Client: The target is a bacterial DUF4180 domain-containing protein, with this sequence: MTDQTRDIHGVRVLVFNAQGDKLVGERDANIFLSAIWEHEATLAVIPVSRLGDDFLDLRTRIAGEVIQKFVNYQVRLVILGDISAWTSTSKALRDFVYETNRGGSLWFVNDLPELDQKLSAAG

The starting minibinder is: SKEEKRAWRREVMSRAFEIDEEPPNLGSIAFSKFLGQKISEEDLKKLEPFAPELEIMKEMKKFIFDN

Modelled complex:
Amino acid sequence: MTDQTRDIHGVRVLVFNAQGDKLVGERDANIFLSAIWEHEATLAVIPVSRLGDDFLDLRTRIAGEVIQKFVNYQVRLVILGDISAWTSTSKALRDFVYETNRGGSLWFVNDLPELDQKLSAAG
Amino acid sequence: SKEEKRAWRREVMSRAFEIDEEPPNLGSIAFSKFLGQKISEEDLKKLEPFAPELEIMKEMKKFIFDN
């Protein structure tokens, strides 16, 4: 399966395949950002399966560094899928997810219909 | 072709990533300049040492945006 582009409420979205190189650290973001630009997209949907094991461990600062890089290259980031394995044991992460979902740079959604709804509300 | 356009777009990103050296990510500032976006005087000064790289990226525009 290849990565798939979609236009959702006027936003060109690239949905990354669930299989592929993992986003382990800030340098790995380059692969994703290059693909976004190649497909002329402005929003990246990265399935949870593409995240390195420590990505959602806020103590590592990996997510913060990756997010900042996406922001610097003007790409909105969406994490797609169930993150309860991480949120069930970290109040800091639950609070982070709540706050960032209220912003515009990073969203956590369970499925694509949820992304559709968030983009509709923003527009 | 669509494949050629993607290859050139990938090359632009490769050049931007080579410029990435400082916070804020200087390569992303170079990329913003490539897109024609406004860049502060302070950021323009930071890019001066990379003028040859910026010129190479500029030349790639005709292969990306011209059909």

Consultant: All structures and binding effects discussed here are computed, not measured.

Client: What happens with R9->Y, F17->D and F65->K in the binder?

Consultant: In the first helix, R9 lies against the target's W37, E38 and E40 and hydrogen-bonds with W37, while F17 rests on the target's N30, K69 and Y73. F65, in the fourth helix, grazes W37. The modelled interaction gets weaker, with no reliable placement of the binder. Trading an aromatic ring for a charge at 17 may hurt, but the mutations cannot be separated.

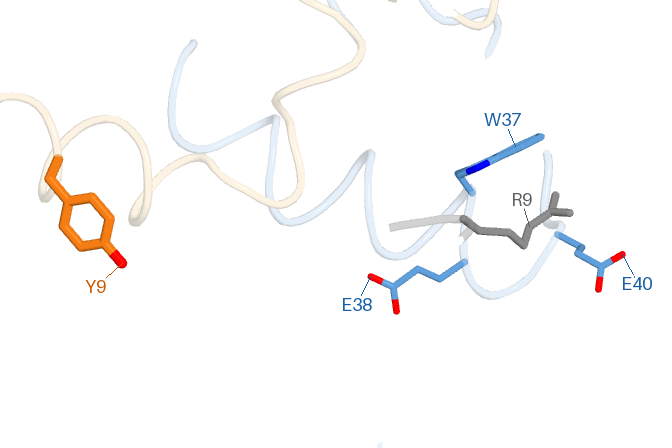
R9->Y, overlaid on the baseline pose near W37, E38 and E40, with the old side chain gray, the new one orange and target residues blue. Here and below, any dashes link polar atoms that lie close in one sampled model; the discussion ignores those that don't recur across predictions.

Client: How about R6->M, F17->Y and F31->M?

Consultant: Besides F17, this replaces R6, which leans on the target's E38 and H39, and F31, which meets the target's W37 and Y73 from the second helix. The result is a weaker modelled interaction and an uncertain pose. Removing a positive charge near E38, or a ring beside two target aromatics, could be responsible.

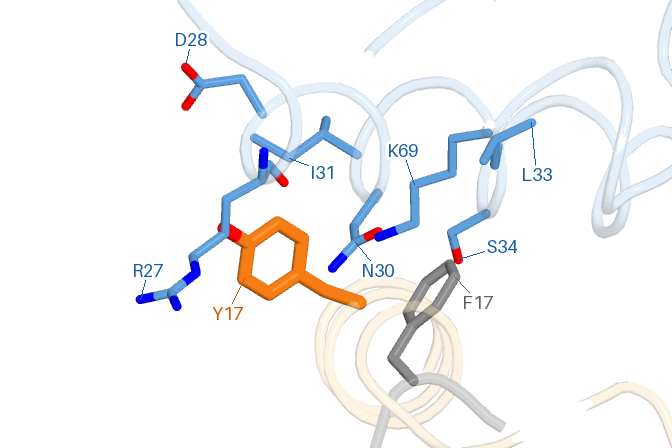
F17->Y, overlaid on the baseline pose near the target's N30, L33, S34 and K69.

Client: And K5->R with N25->G?

Consultant: The binder's K5 forms a salt bridge with the target's E40, and its loop residue N25 brushes the target's N72. Here the modelled interaction gets stronger, making this mutant the baseline. R5 only skims E40, G25 has no lasting contact, and R6 stops leaning on E38, so the contacts do not explain the gain.

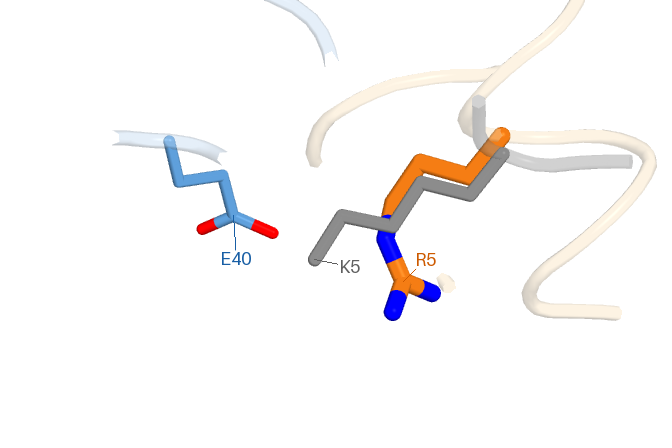
K5->R beside the target's E40.

Client: What do R9->W, E21->Q and G25->N do?

Consultant: R9 has its contacts with the target's W37, E38 and E40, here including a salt bridge to E40. The binder's E21 pairs with the target's R27, and G25 has no regular partner. The modelled interaction becomes much stronger, and all three mutations carry forward.

W9 covers the same three residues and hydrogen-bonds to E40, while Q21 and N25 make no persistent contact. R6 gains contact with E38 and H39, including a hydrogen bond to H39, although the binder's M13, F17 and D20 each lose a packing contact. Tryptophan's broad ring and NH donor plausibly suit this partly aromatic, partly acidic patch, but it is not tested alone.

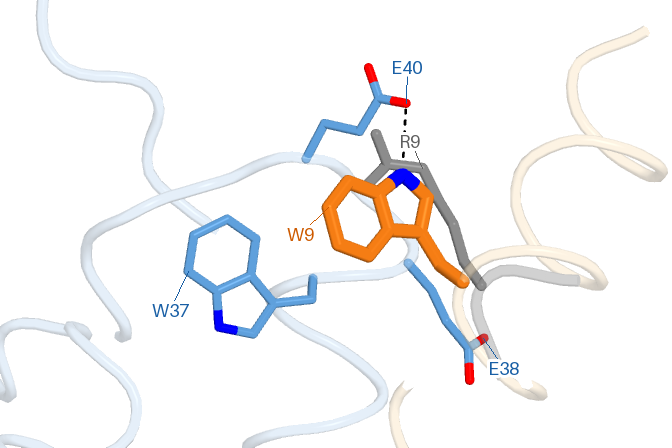
R9->W among the target's W37, E38 and E40.

Client: What about R5->K, P23->I and F65->Y?

Consultant: In this baseline, R5 makes a salt bridge to the target's E40, while the binder's P23, in a loop, and F65 have no stable target contact. This mutant strengthens the modelled interaction and becomes the baseline. K5 just grazes E40, and neither I23 nor Y65 holds a contact. The benefit might arise within the binder, but the interface leaves it unexplained.

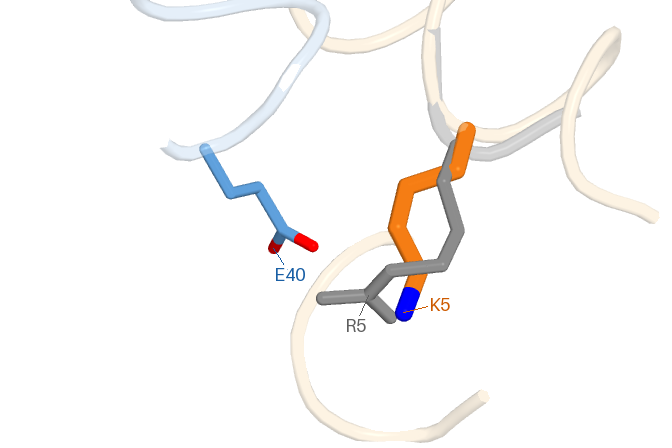
R5->K next to the target's E40.

Client: Suppose the binder takes A16->L and D20->R?

Consultant: Both meet the target's Y73 from the first helix, A16 by packing and D20 by a hydrogen bond. The modelled interaction gets much weaker, and no dependable pose emerges. Leucine may crowd the tyrosine, and arginine cannot accept a hydrogen bond from its hydroxyl as aspartate can.

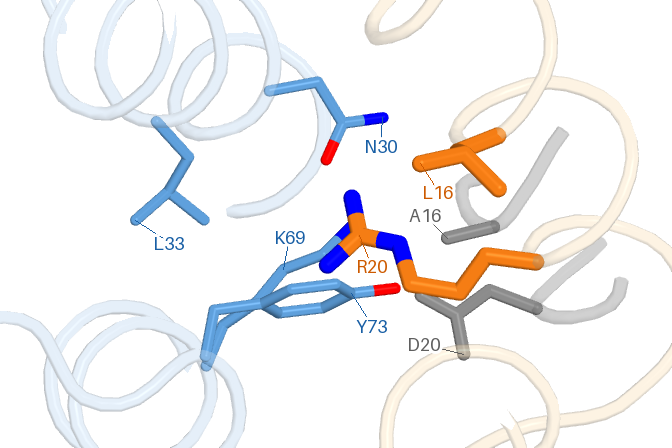
D20->R and A16->L, overlaid on the baseline pose near the target's N30, L33, K69 and Y73.

Client: What of A16->V, F17->I and S32->I?

Consultant: A16 touches the target's Y73, F17 now sits on N30 and Y73, and the binder's S32 hydrogen-bonds to the target's Q74. A large weakening of the modelled interaction follows, leaving the pose unresolved. The branched side chains may fit poorly around Y73, and isoleucine lacks serine's hydroxyl.

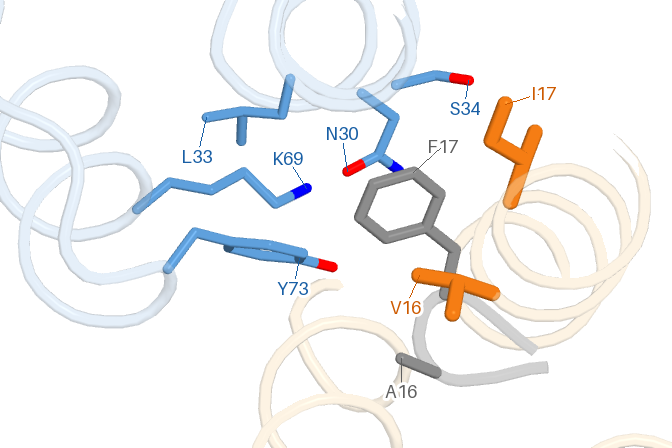
F17->I and A16->V near the target's N30, L33, S34, K69 and Y73.

Client: How does R6->E fare with A16->L and F17->S?

Consultant: R6 contacts the target's E38 and hydrogen-bonds to H39, while A16 and F17 flank Y73. The modelled interaction is far weaker, without a trustworthy pose. Glutamate could be repelled by E38, and serine offers little of phenylalanine's surface.

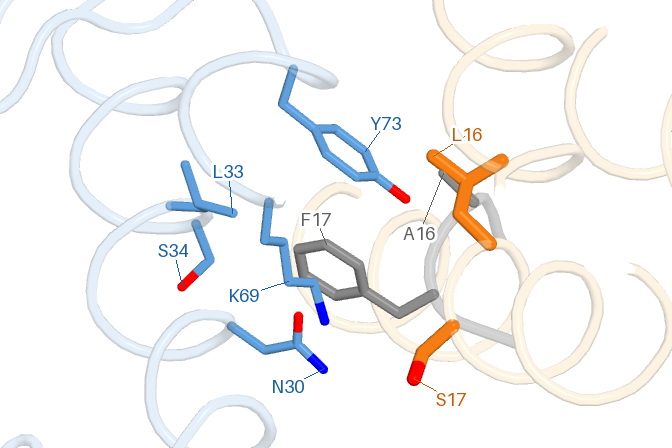
F17->S and A16->L near the target's N30, L33, S34, K69 and Y73.

Client: And R10->Q, D20->I and S32->T?

Consultant: The binder's R10 forms a salt bridge with the target's E38, and D20 and S32 hydrogen-bond to Y73 and Q74 respectively. Together the mutations greatly weaken the modelled interaction, and the binder's position is uncertain. Threonine keeps a hydroxyl, but the charge at 10 and the acceptor at 20 disappear, which may explain it.

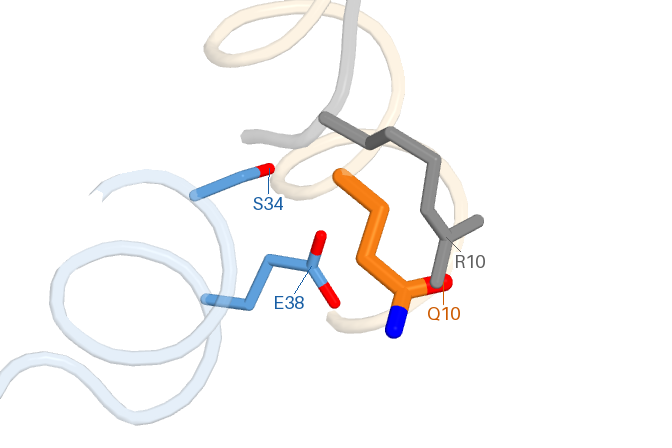
R10->Q, overlaid on the baseline pose beside the target's S34 and E38.

Client: What comes of K5->V, A16->D and F17->N?

Consultant: K5 hardly reaches the target's E40, whereas A16 and F17 both lie against Y73. The modelled interaction weakens sharply, with no convincing pose. Burying polar groups against the tyrosine ring is probably costly, since they must shed water.

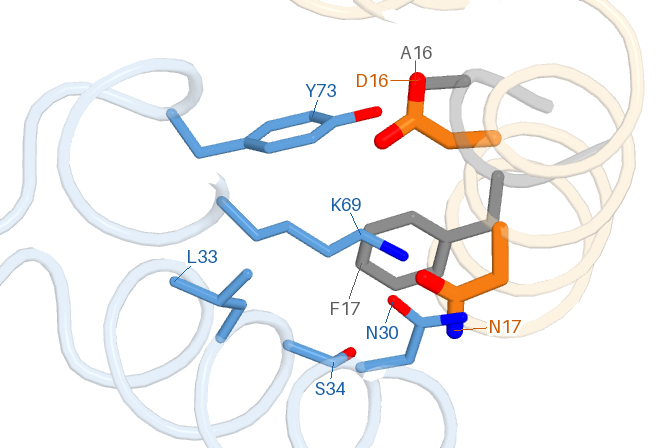
F17->N and A16->D, overlaid on the baseline pose near the target's N30, L33, S34, K69 and Y73.

Client: How about R6->K, R10->Q and F17->P?

Consultant: The two arginines engage the target's E38, with R6 also bonding to H39, and F17 covers N30 and Y73. The modelled interaction comes out much weaker, and the pose cannot be trusted. Proline lacks a backbone NH and may distort the first helix, while glutamine cannot form R10's salt bridge.

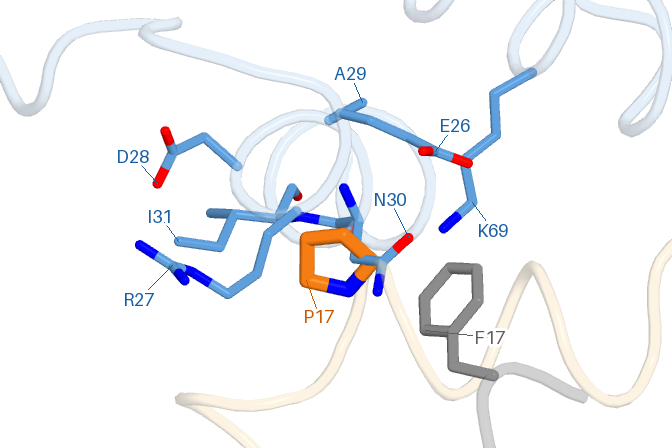
F17->P, overlaid on the baseline pose near the target's R27, N30 and K69.

Client: What happens with W9->R, A16->L and F31->L?

Consultant: W9 spans the target's W37, E38 and E40, A16 meets Y73, and F31 contacts both W37 and Y73. This makes the modelled interaction much weaker. All three replacements still touch those partners, and R9 adds a salt bridge to E40 and a hydrogen bond to E38's backbone. However, hydrogen bonds vanish from the binder's R6 to H39, S28 to Y73 and S32 to Q74. So leucine can fit at 16, but the combination seems to disturb the neighbouring bonds.

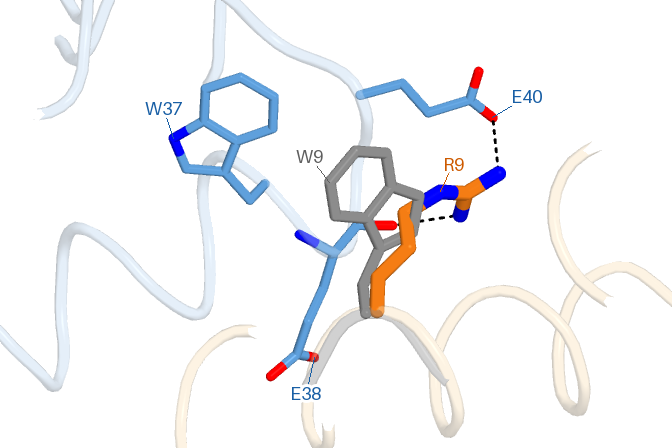
W9->R among the target's W37, E38 and E40.

Client: And K5->N with N25->K?

Consultant: K5 and N25 only brush the target, at E40 and N72 respectively. The modelled interaction is essentially unchanged, so the baseline stays. N5 hydrogen-bonds to E40, and K25 skims the target's Q68 and N72. These peripheral contacts are probably too exposed to water to add much.

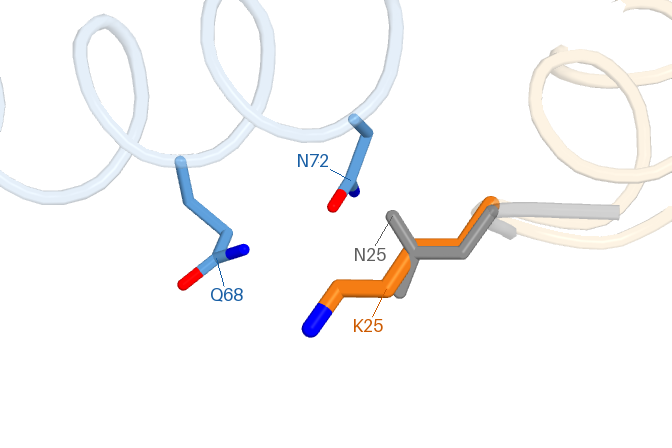
N25->K near the target's Q68 and N72.

Client: What about W9->R, S14->N and Y65->F?

Consultant: W9 covers the target's W37, E38 and E40 and bonds to E40, while the binder's S14 and Y65 have no consistent target contact. The modelled interaction gets far weaker. R9 touches the same patch and hydrogen-bonds with W37, N14 makes no lasting contact, and F65 grazes W37. K5 gains a salt bridge to E40 and the binder's M13 and F34 add packing, but R6 loses its bond to H39. Losing tryptophan is the likeliest cause, though the other mutations may contribute.

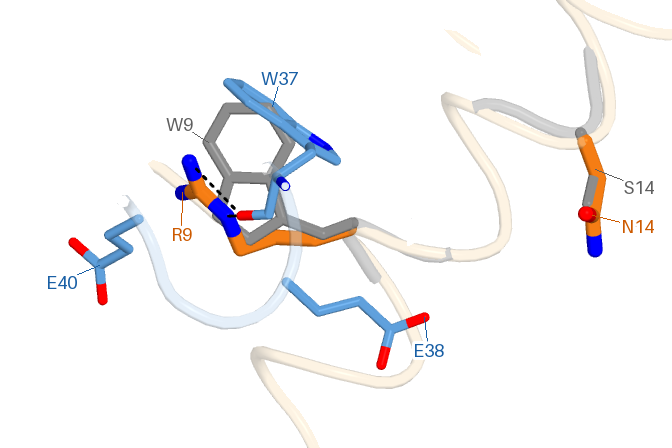
W9->R and S14->N, shown with the target's W37, E38 and E40.

Client: What if W9->R comes with F31->Y?

Consultant: W9 and F31 both rest on the target's W37, with W9 also reaching E38 and E40, and F31 reaching Y73. The modelled interaction weakens. R9 hydrogen-bonds with W37, Y31 keeps both aromatic partners, and the binder's F34 and L35 settle against W37. The bond from R6 to H39 disappears, as with each return to R9, suggesting that tryptophan helps hold this part of the interface in place.

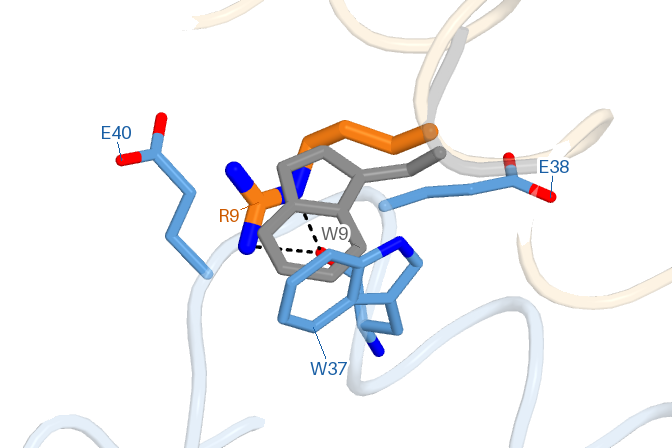
W9->R beside the target's W37, E38 and E40.

Client: What do R6->A, R10->T and A16->V do?

Consultant: R6 touches the target's E38 and bonds to H39, R10 pairs with E38's charge, and A16 sits on Y73. They leave the modelled interaction much weaker. A6 scarcely reaches E38, T10 offers it a hydrogen bond in place of the salt bridge, and V16 still meets Y73. Short, neutral side chains probably cannot replace the arginines' reach and charge.

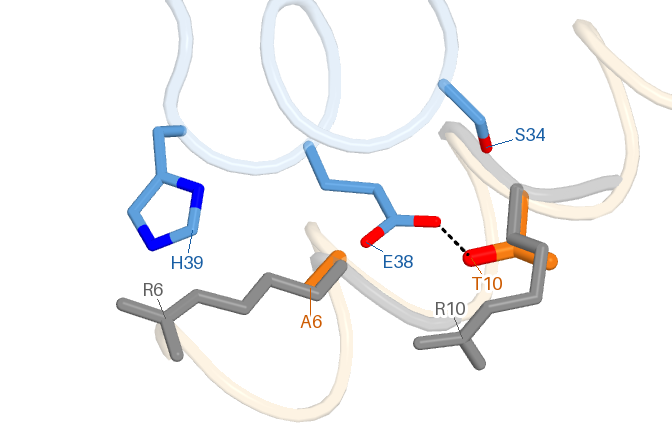
R10->T and R6->A near the target's S34, E38 and H39.

Client: Which design comes out best overall?

Consultant: The baseline carrying R9->W, E21->Q, P23->I and F65->Y relative to the start. Its modelled interaction is much stronger than the starting design's, and its interface is predicted with confidence.

Its sequence is: SKEEKRAWWREVMSRAFEIDQEIPNLGSIAFSKFLGQKISEEDLKKLEPFAPELEIMKEMKKFIYDN

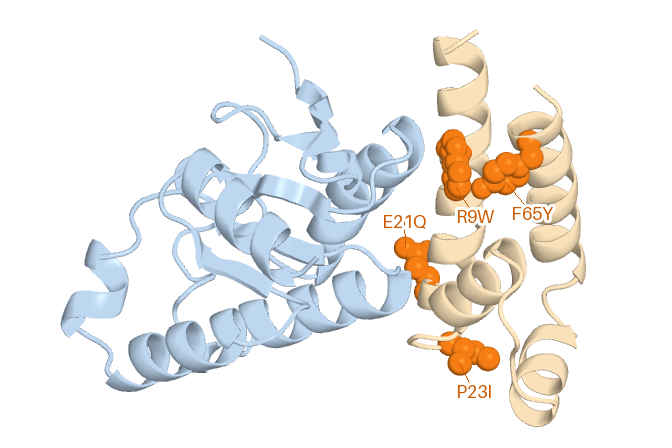
The whole final complex, with the target pale blue, the binder pale orange and side chains that differ from the start as orange spheres.

Client: So what does this target want from a binder?

Consultant: The predictions favor two binder helices covering the target's W37 and Y73. Tryptophan at binder position 9 has the best support, spanning W37, E38 and E40. Long, positive arginines at 6 and 10 suit the target's E38 and H39. M13 and F31 supply nonpolar surface against both target aromatics, with small A16 and aromatic F17 beside Y73. Around them, the binder's D20 and the backbone of S28 hydrogen-bond to Y73, and its polar S32 and Q37 bond to the target's Q74. Binder positions 5 and 25 appear tolerant.

Because mutations come in groups, single-position preferences remain inferences. The predictions argue against returning to arginine at 9, removing the positive charges near the target's E38, enlarging A16, replacing F17, or giving up the hydrogen bonds to the target's Y73 and Q74.